# Side-chain replacements in a minibinder against initiation factor IF-3

The target is IF-3 from *Bradyrhizobium diazoefficiens*, a translation initiation factor that acts on the small ribosomal subunit. The site combines the face of a β-sheet with a long helix rich in alanine, lysine and arginine.

Target sequence: MRRPNKAPPAASKDGPRINDDIRNAQIQLIDQTGDNKGTVETVVAIKMAQEAGMDLVEISPNTSPPVCKIMDYGKYKYSAQKKAAEARKRQKTVEIKEIKLRPMIDDHDYDVKMRAMQRFFEEGDKVKITLRYRGREMAHQEIGTKLLDKIKTDVAELAKVEQDARFEGRQVVMVLAPR

The binder has 94 residues in three helices, the third of which runs along the site.

Starting sequence: SQELEDEAMSWDGLSPENREDILAYRAQIAELEAQAAELEAQVEALEAQGDTGEALQNVKISLADVTFDLNMTVFHLYILLRAIKEAHAENLRQ

Predicted structure:
Amino acid sequence: MRRPNKAPPAASKDGPRINDDIRNAQIQLIDQTGDNKGTVETVVAIKMAQEAGMDLVEISPNTSPPVCKIMDYGKYKYSAQKKAAEARKRQKTVEIKEIKLRPMIDDHDYDVKMRAMQRFFEEGDKVKITLRYRGREMAHQEIGTKLLDKIKTDVAELAKVEQDARFEGRQVVMVLAPR
Amino acid sequence: SQELEDEAMSWDGLSPENREDILAYRAQIAELEAQAAELEAQVEALEAQGDTGEALQNVKISLADVTFDLNMTVFHLYILLRAIKEAHAENLRQ
């Protein structure tokens, strides 16, 4: 009834009044240890906060006189921003990019696919290589094995094998992760 | 921010550490809400008795303190959830 708060508290958009922004002659003071000091003159409370190396923060403006608390407000706000930055960093995910090949890939197409893999590794992504056999290619699986070995050699400085080659139906799948 | 929290908690890709932080904030909010409700009941009881003295004022001051902590904790959770949602959206664009 007072404050329907589905959004950030309006204690406020600029935050609570602190220190000299508190213009009341008297306030109800909670000190830095949580002790209720009762009604005191604001000037006295500001001095007490200064001597503690902290801030006088208006925590309840709607009471008469308003309730204020001695606390380190800057440190309080900084900790929330720090947690949010760490959460953002933890939430970033590595993507897996699929590169599809055929055993009989020519040199030009190989170079194109290799440059794409290298770019993906530089961006921190994993590469899933899918080698699909078609028609008569199934009779020459050694060509696909040789191609996968060439790929492993060519990317060795940028990537490592996370999942070695495995048959999945008519295709072979291998996963490479950046170093 | 309940809708934002529910959305984030539904993601398969939500980091385990971020899940723990959201749950810790939720637990802290629930505790502060319980404290506020208890203090509100004490204010109501004292006012119904016609109390205008020090006992009533002390409870009102405690309620103000708890209410401030609650509002700031909710705001901190909101900031956390926004950061997580932004990173999640960046992951989807890749």

All structures and outcomes described here come from computation, not measurement. Target residues are labelled as such, and all others belong to the binder.

## D65L + A83E

Both positions lie in helix 3. Asp65 rests against target Ile30 and Ile59 and forms a salt bridge with target Lys69, while Ala83 touches target Ala84. The mutant ranks better and becomes the best design so far.

Leu65 contacts target Ile59, and Glu83 adds a salt bridge to target Arg88. Removing a carboxylate from a hydrophobic patch may help, as may the new charge pair; this mutant cannot separate the two.

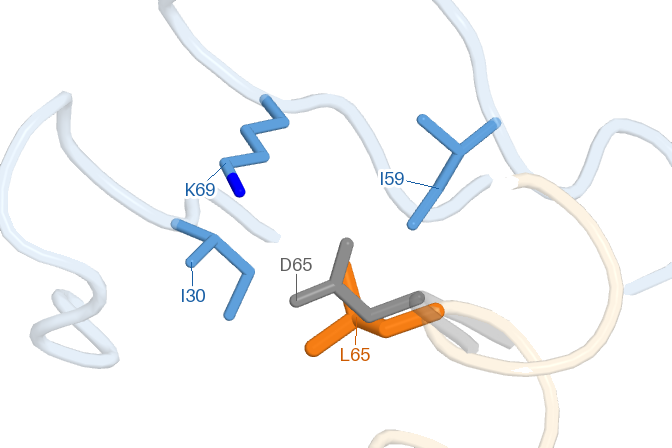
D65L beside target Ile30, Ile59 and Lys69, with the old side chain gray, the new one orange and target residues blue. Dashes in these pictures mark polar contacts in a single prediction; the discussion ignores those that don't recur across predictions.

## E33F + N91E

Glu33 in helix 2 touches target Met1. Asn91, near the end of helix 3, contacts target Lys92 and hydrogen-bonds to the backbone of target Gln91 and Thr93. The modelled interaction gets weaker, and both replacements are dropped.

The binder shifts, Phe33 finds no steady partner, and Glu91 lacks the backbone bonds. It also lies near target Glu95, so repulsion may contribute.

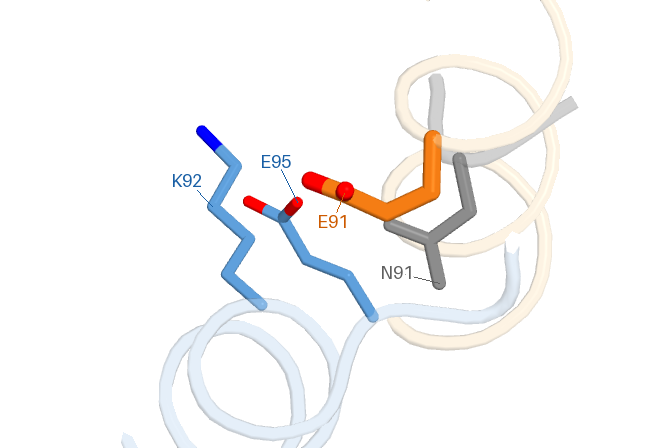
N91E near target Lys92 and Glu95, with the old binder overlaid on the new pose.

## H76F

His76, midway along helix 3, lies against target Tyr76 and Ala80. The mutant comes out slightly ahead in the prediction and is carried forward.

Phe76 keeps both partners, and Phe68 now also reaches target Tyr76. A nonpolar ring probably suits this aromatic and methyl surface a little better than imidazole does.

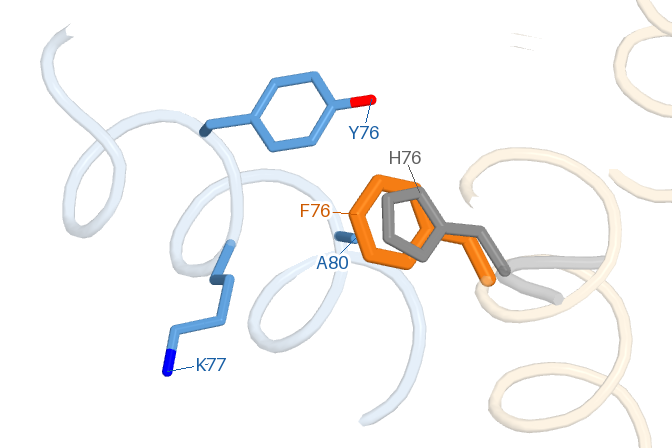
H76F with target Tyr76, Lys77 and Ala80.

## I84Y

Ile84 in helix 3 sits against target Ala87 and Gln91. This mutant is a far poorer predicted binder, so isoleucine stays.

Tyr84 touches only target Gln91, which loses its hydrogen bonds to binder Gly13, Ser15 and Asn18. The larger ring likely disrupts that polar network.

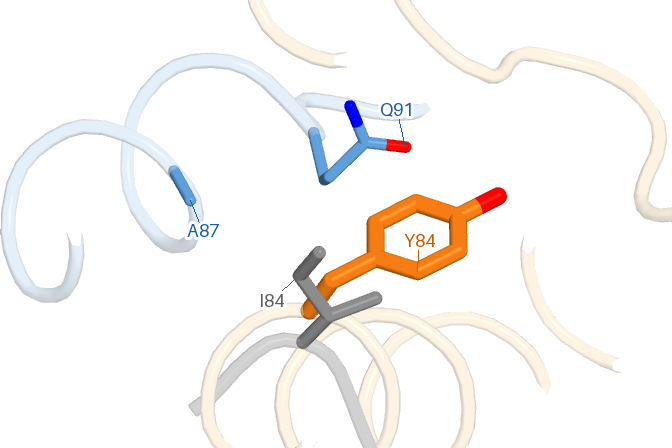
I84Y beside target Ala87 and Gln91.

## L65N + E83L

Leu65 touches target Ile59, and Glu83 contacts target Ala84 and Arg88. The ranking hardly moves, and the best design so far stands.

Asn65 hydrogen-bonds to target Lys69, while Leu83 retains only target Ala84. Position 65 appears to accept a neutral polar group, although the two effects could offset each other.

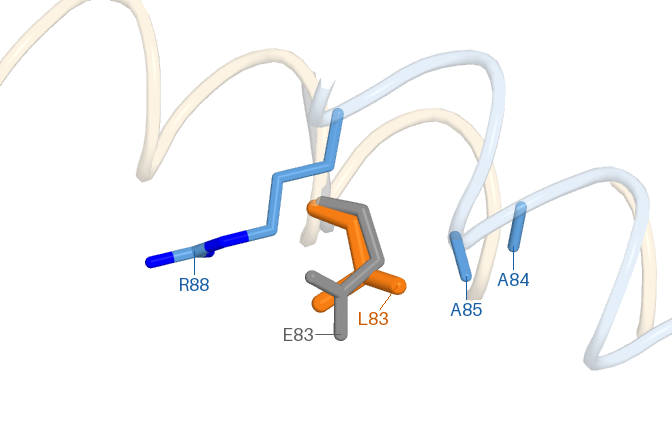
E83L near target Ala84, Ala85 and Arg88, with the old binder overlaid on the new pose.

## E83A

This replacement returns Glu83, the salt-bridge partner of target Arg88, to the starting alanine. The prediction is about the same, and Glu83 is retained.

Ala83 still touches target Ala84 and Arg88. The bridge thus seems dispensable, which points to D65L as the likelier source of the earlier paired gain.

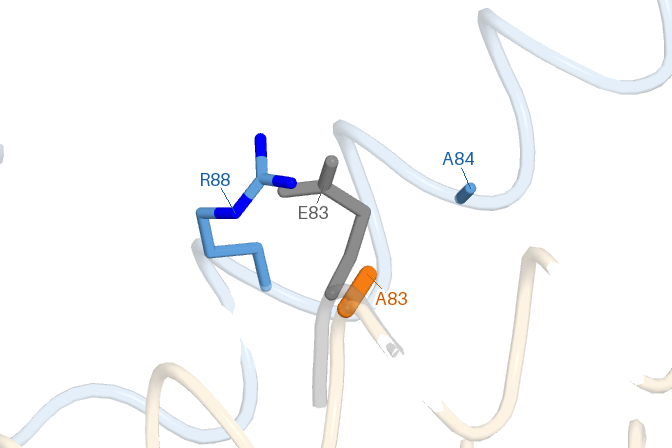
E83A with target Ala84 and Arg88.

## E5Y + A34E

Neither Glu5 in helix 1 nor Ala34 in helix 2 has a lasting target contact. The calculation shows no clear preference, and the pair is not kept.

The new side chains also stay off the target, which probably explains the indifference.

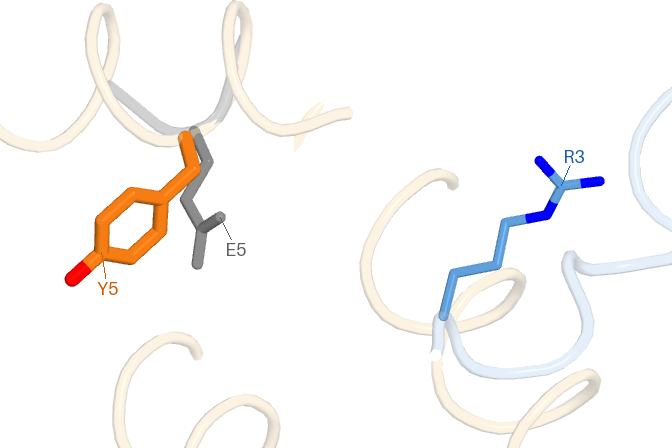
E5Y shown with target Arg3.

## N18Y + F76W

Asn18 in helix 2 hydrogen-bonds to target Arg90, Gln91 and the backbone of target Ala87. Phe76 lies on target Tyr76 and Ala80. The mutant is strongly disfavored by the calculation and is discarded.

Trp76 adds target Lys77, but Tyr18 loses steady contact, the binder moves, and Gly13 and Ser15 release target Gln91. Losing the compact amide's network is a plausible cause, though tryptophan's bulk may share the blame.

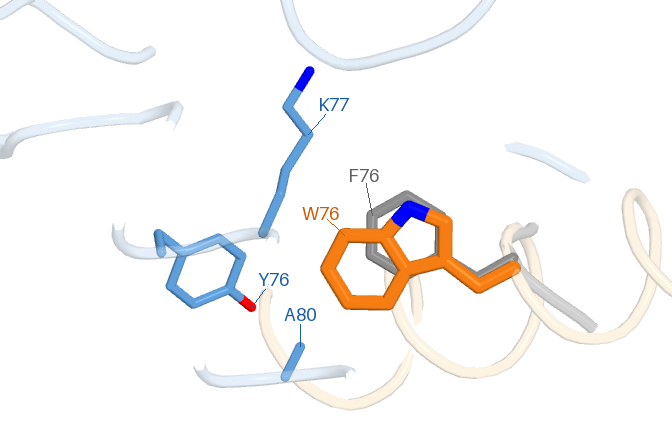
F76W near target Tyr76, Lys77 and Ala80, with the old binder overlaid on the new pose.

## A87G

Binder Ala87 in helix 3 presses against target Arg88, Gln91 and Lys92. The modelled interaction gets stronger, making this the best design so far.

Gly87 only grazes those residues, while Leu80, Glu86 and Glu90 gain packing against target Ala84, Arg88 and Lys92, respectively. Removing the methyl group may let the helices settle together, outweighing glycine's usual cost to helix stability.

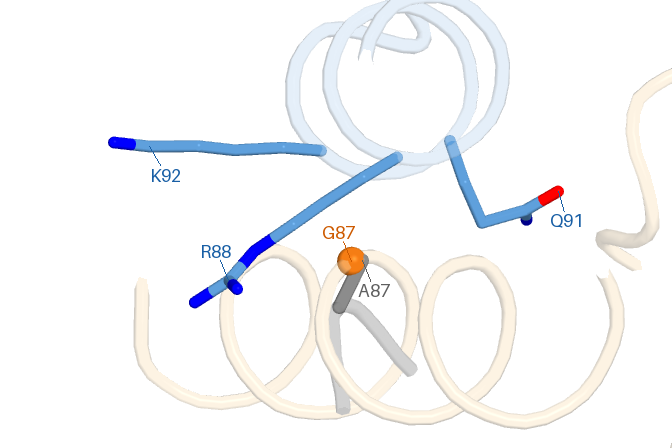
A87G near target Arg88, Gln91 and Lys92, with the old binder overlaid on the new pose.

## N91R

Asn91 now touches target Lys92 and hydrogen-bonds to its backbone. The mutant ranks about level, so asparagine remains.

In a shifted pose, Arg91 bonds to the backbone of target Gln91 and Thr93 and pairs with target Asp125. The cost of ordering a long, flexible side chain may cancel the benefit.

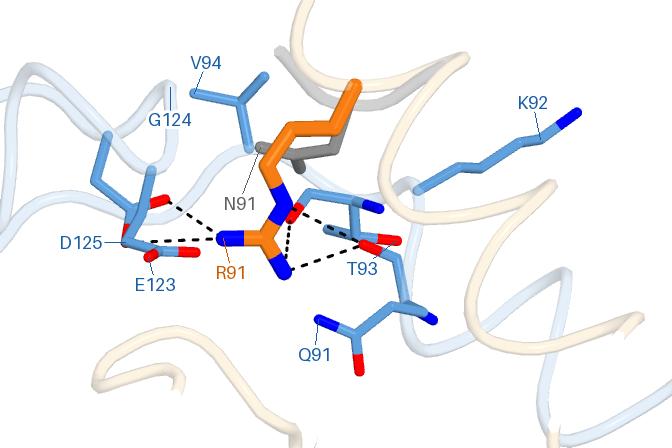
N91R among target Gln91, Lys92, Thr93 and Asp125, with the old binder overlaid on the new pose.

## D12P + E83L

Asp12, in the first loop, forms a salt bridge with target Lys160, as Glu83 does with target Arg88. Predicted binding is essentially unchanged, and neither replacement is adopted.

Pro12 and Leu83 touch those same partners without pairing charges, suggesting that neither bridge contributes much.

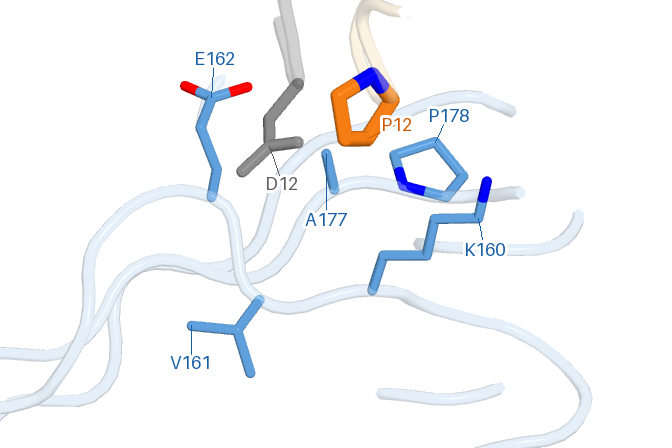
D12P with target Lys160, Val161 and Glu162.

## L70D + Y78I

Leu70 and Tyr78 lie in helix 3 without persistent target contacts. The mutant comes out about even in the prediction and is set aside.

Although the pose shifts, neither Asp70 nor Ile78 engages the target, so both positions seem peripheral.

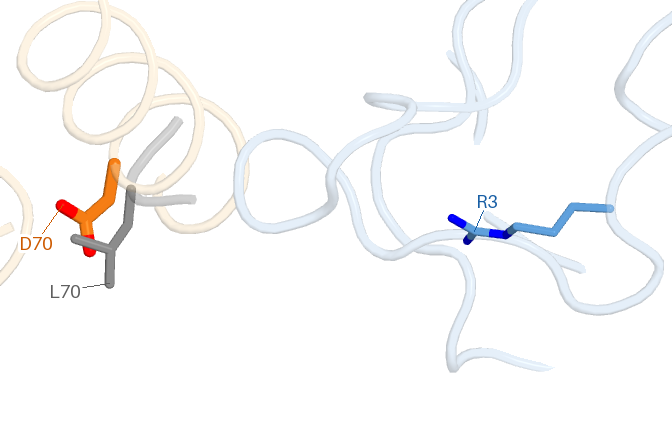
L70D shown with target Arg3.

## A64S + F75E

In helix 3, Ala64 brushes target Ile59 and Ser60, and Phe75 just reaches target Ser12. The modelled interaction holds steady, and the pair is not carried forward.

Ser64 remains marginal, while Glu75 hydrogen-bonds to target Ser12. That bond may merely replace one with water.

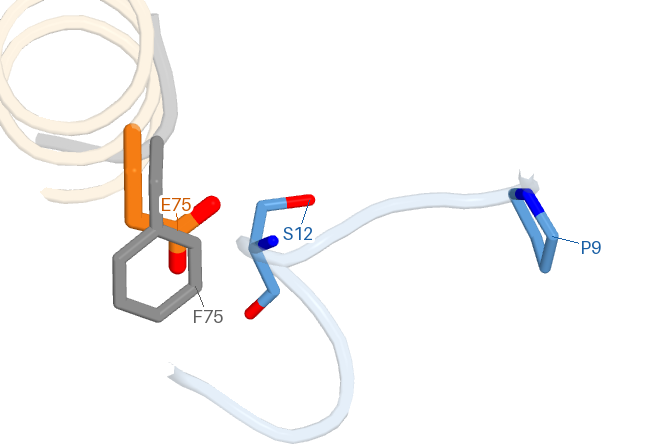
F75E beside target Pro9 and Ser12.

## M72I

Met72 in helix 3 leans on target Tyr76. The mutant ranks worse, and methionine is kept.

The binder shifts, and Ile72 makes only glancing contact with target Pro16, Tyr73 and Tyr76. A shorter, β-branched side chain probably lacks the reach and flexibility needed here.

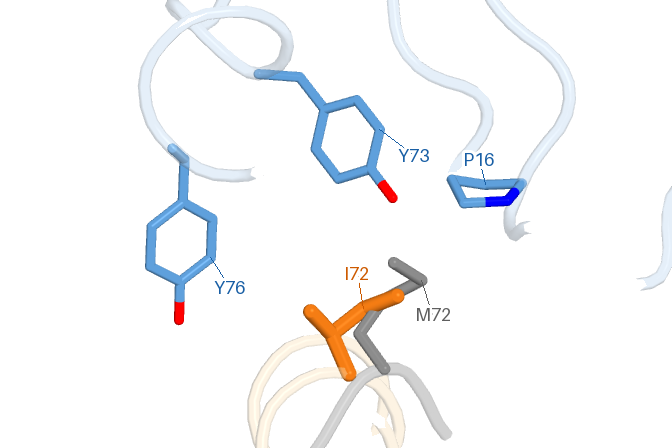
M72I with target Pro16, Tyr73 and Tyr76.

## A64V + F75L

Ala64 lightly contacts target Ile59 and Ser60, as Phe75 does target Ser12. The result is a comparable predicted binder, leaving the best design so far in place.

Val64 packs against target Ile59, Ser60 and Val67, and Leu75 against target Ser12 and Lys13. These fuller contacts do not explain the flat outcome.

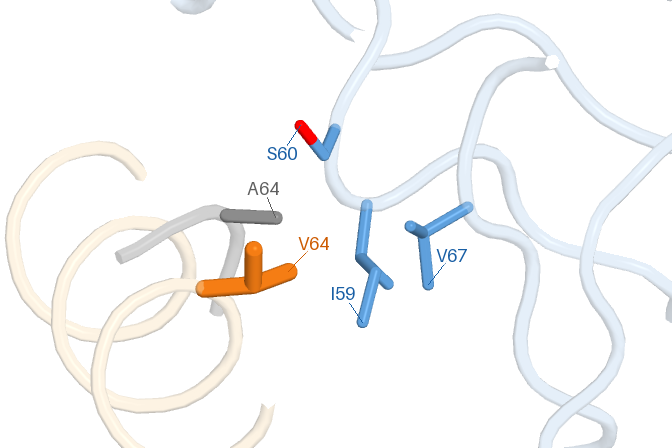
A64V beside target Ile59, Ser60 and Val67.

## E33H + F75H

Glu33 has no steady partner in the current design, and Phe75 skims target Ser12. The ranking is about the same, so neither histidine is kept.

His33 hydrogen-bonds to target Arg3, and His75 rests on target Ser12. This N-terminal stretch is likely flexible, which could make contacts with it worth little.

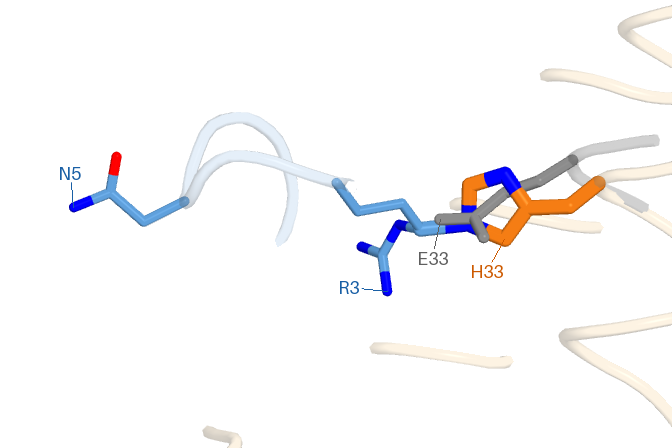
E33H with target Arg3 and Asn5.

## E83W

Glu83 touches target Ala84 and pairs with target Arg88. The calculation neither favors nor disfavors the mutant, and glutamate stays.

Trp83 spreads over target Ala84, Ala85 and Arg88. With small, large and charged residues faring alike, the position probably lies at an open edge.

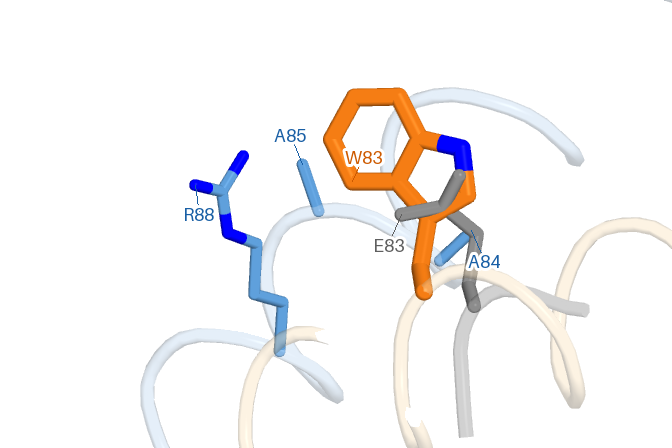
E83W beside target Ala84, Ala85 and Arg88.

## I61Q

Ile61 in helix 3 meets target Ile30 on the sheet. The mutant comes out behind in the prediction and is dropped.

Gln61 keeps that contact in a shifted pose and hydrogen-bonds to target Asn36 and the backbone of target Gly34. These bonds apparently fail to repay placing an amide against a hydrophobic surface.

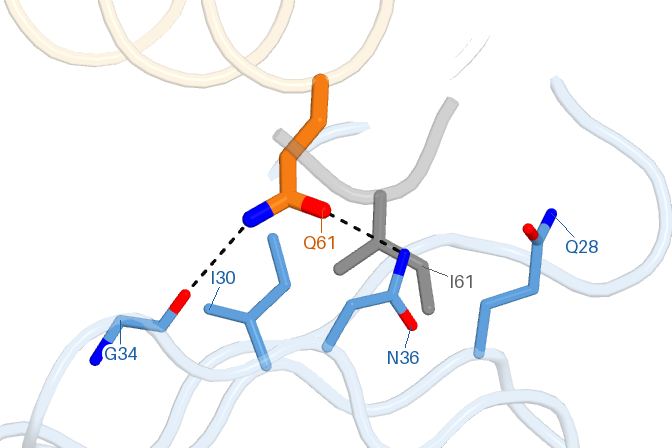
I61Q with target Gln28, Ile30, Gly34 and Asn36.

## G13E + H88L

The backbone of loop residue Gly13 hydrogen-bonds to target Gln91, which His88 in helix 3 scarcely reaches. The modelled interaction gets slightly weaker, and the pair is not retained.

Glu13 preserves the bond and Leu88 contacts target Gln91, but Asp21, Leu80 and Asn91 each lose an interaction with the target helix. Reduced loop freedom or added bulk could be responsible.

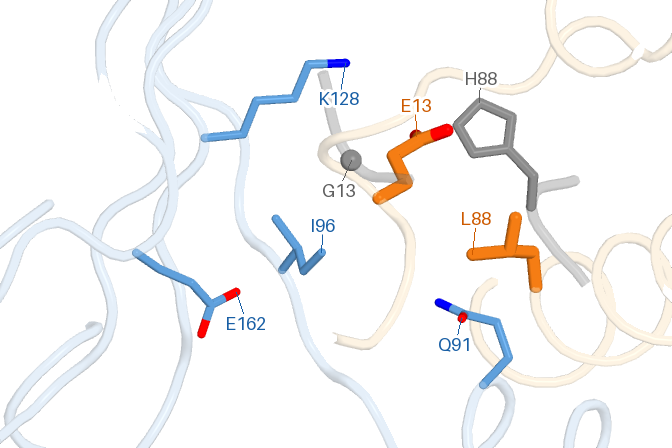
G13E + H88L with target Gln91, Ile96, Lys128 and Glu162.

## D65L + H76F + A83E + A87G

The best design overall carries these four replacements. It ranks far better than the start, and its interface is predicted with confidence.

Final sequence: SQELEDEAMSWDGLSPENREDILAYRAQIAELEAQAAELEAQVEALEAQGDTGEALQNVKISLALVTFDLNMTVFFLYILLREIKEGHAENLRQ

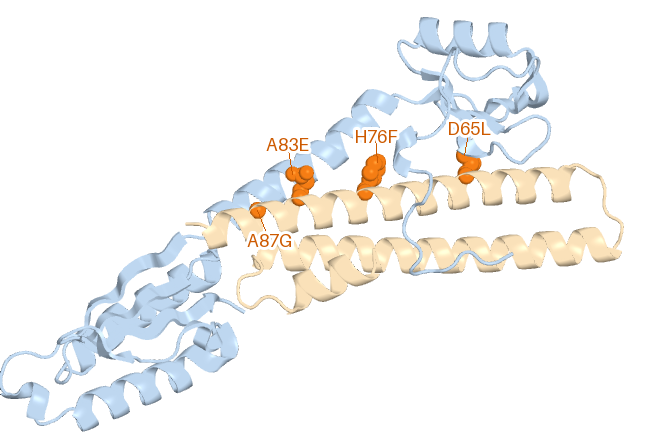
The final complex, with the target pale blue, the binder pale orange and side chains that differ from the start as orange spheres.

## What this target wants from a binder

The predictions favor a nonpolar stripe along helix 3. Ile61 and Leu65 cover target Ile30 and Ile59, alongside the untested Phe68, although neutral asparagine also seems acceptable at 65. Against target Tyr76, they favor long, flexible Met72 and, slightly, a phenyl ring at binder position 76.

Around target Gln91, they favor a close fit: isoleucine at 84, glycine at 87, and intact hydrogen bonds from Asn18 and the backbone of Gly13 and Ser15. Position 91 accepts hydrogen-bond donors, and position 83 tolerates varied chemistry.

The calculations argue against a bulky ring at 84, β-branched isoleucine at 72 and polar glutamine at 61. Less certainly, since these come from paired replacements, they discourage tyrosine at 18 and an acid at 91. Extra salt bridges at the edges and contacts with the target's N-terminal stretch bring no clear predicted gain.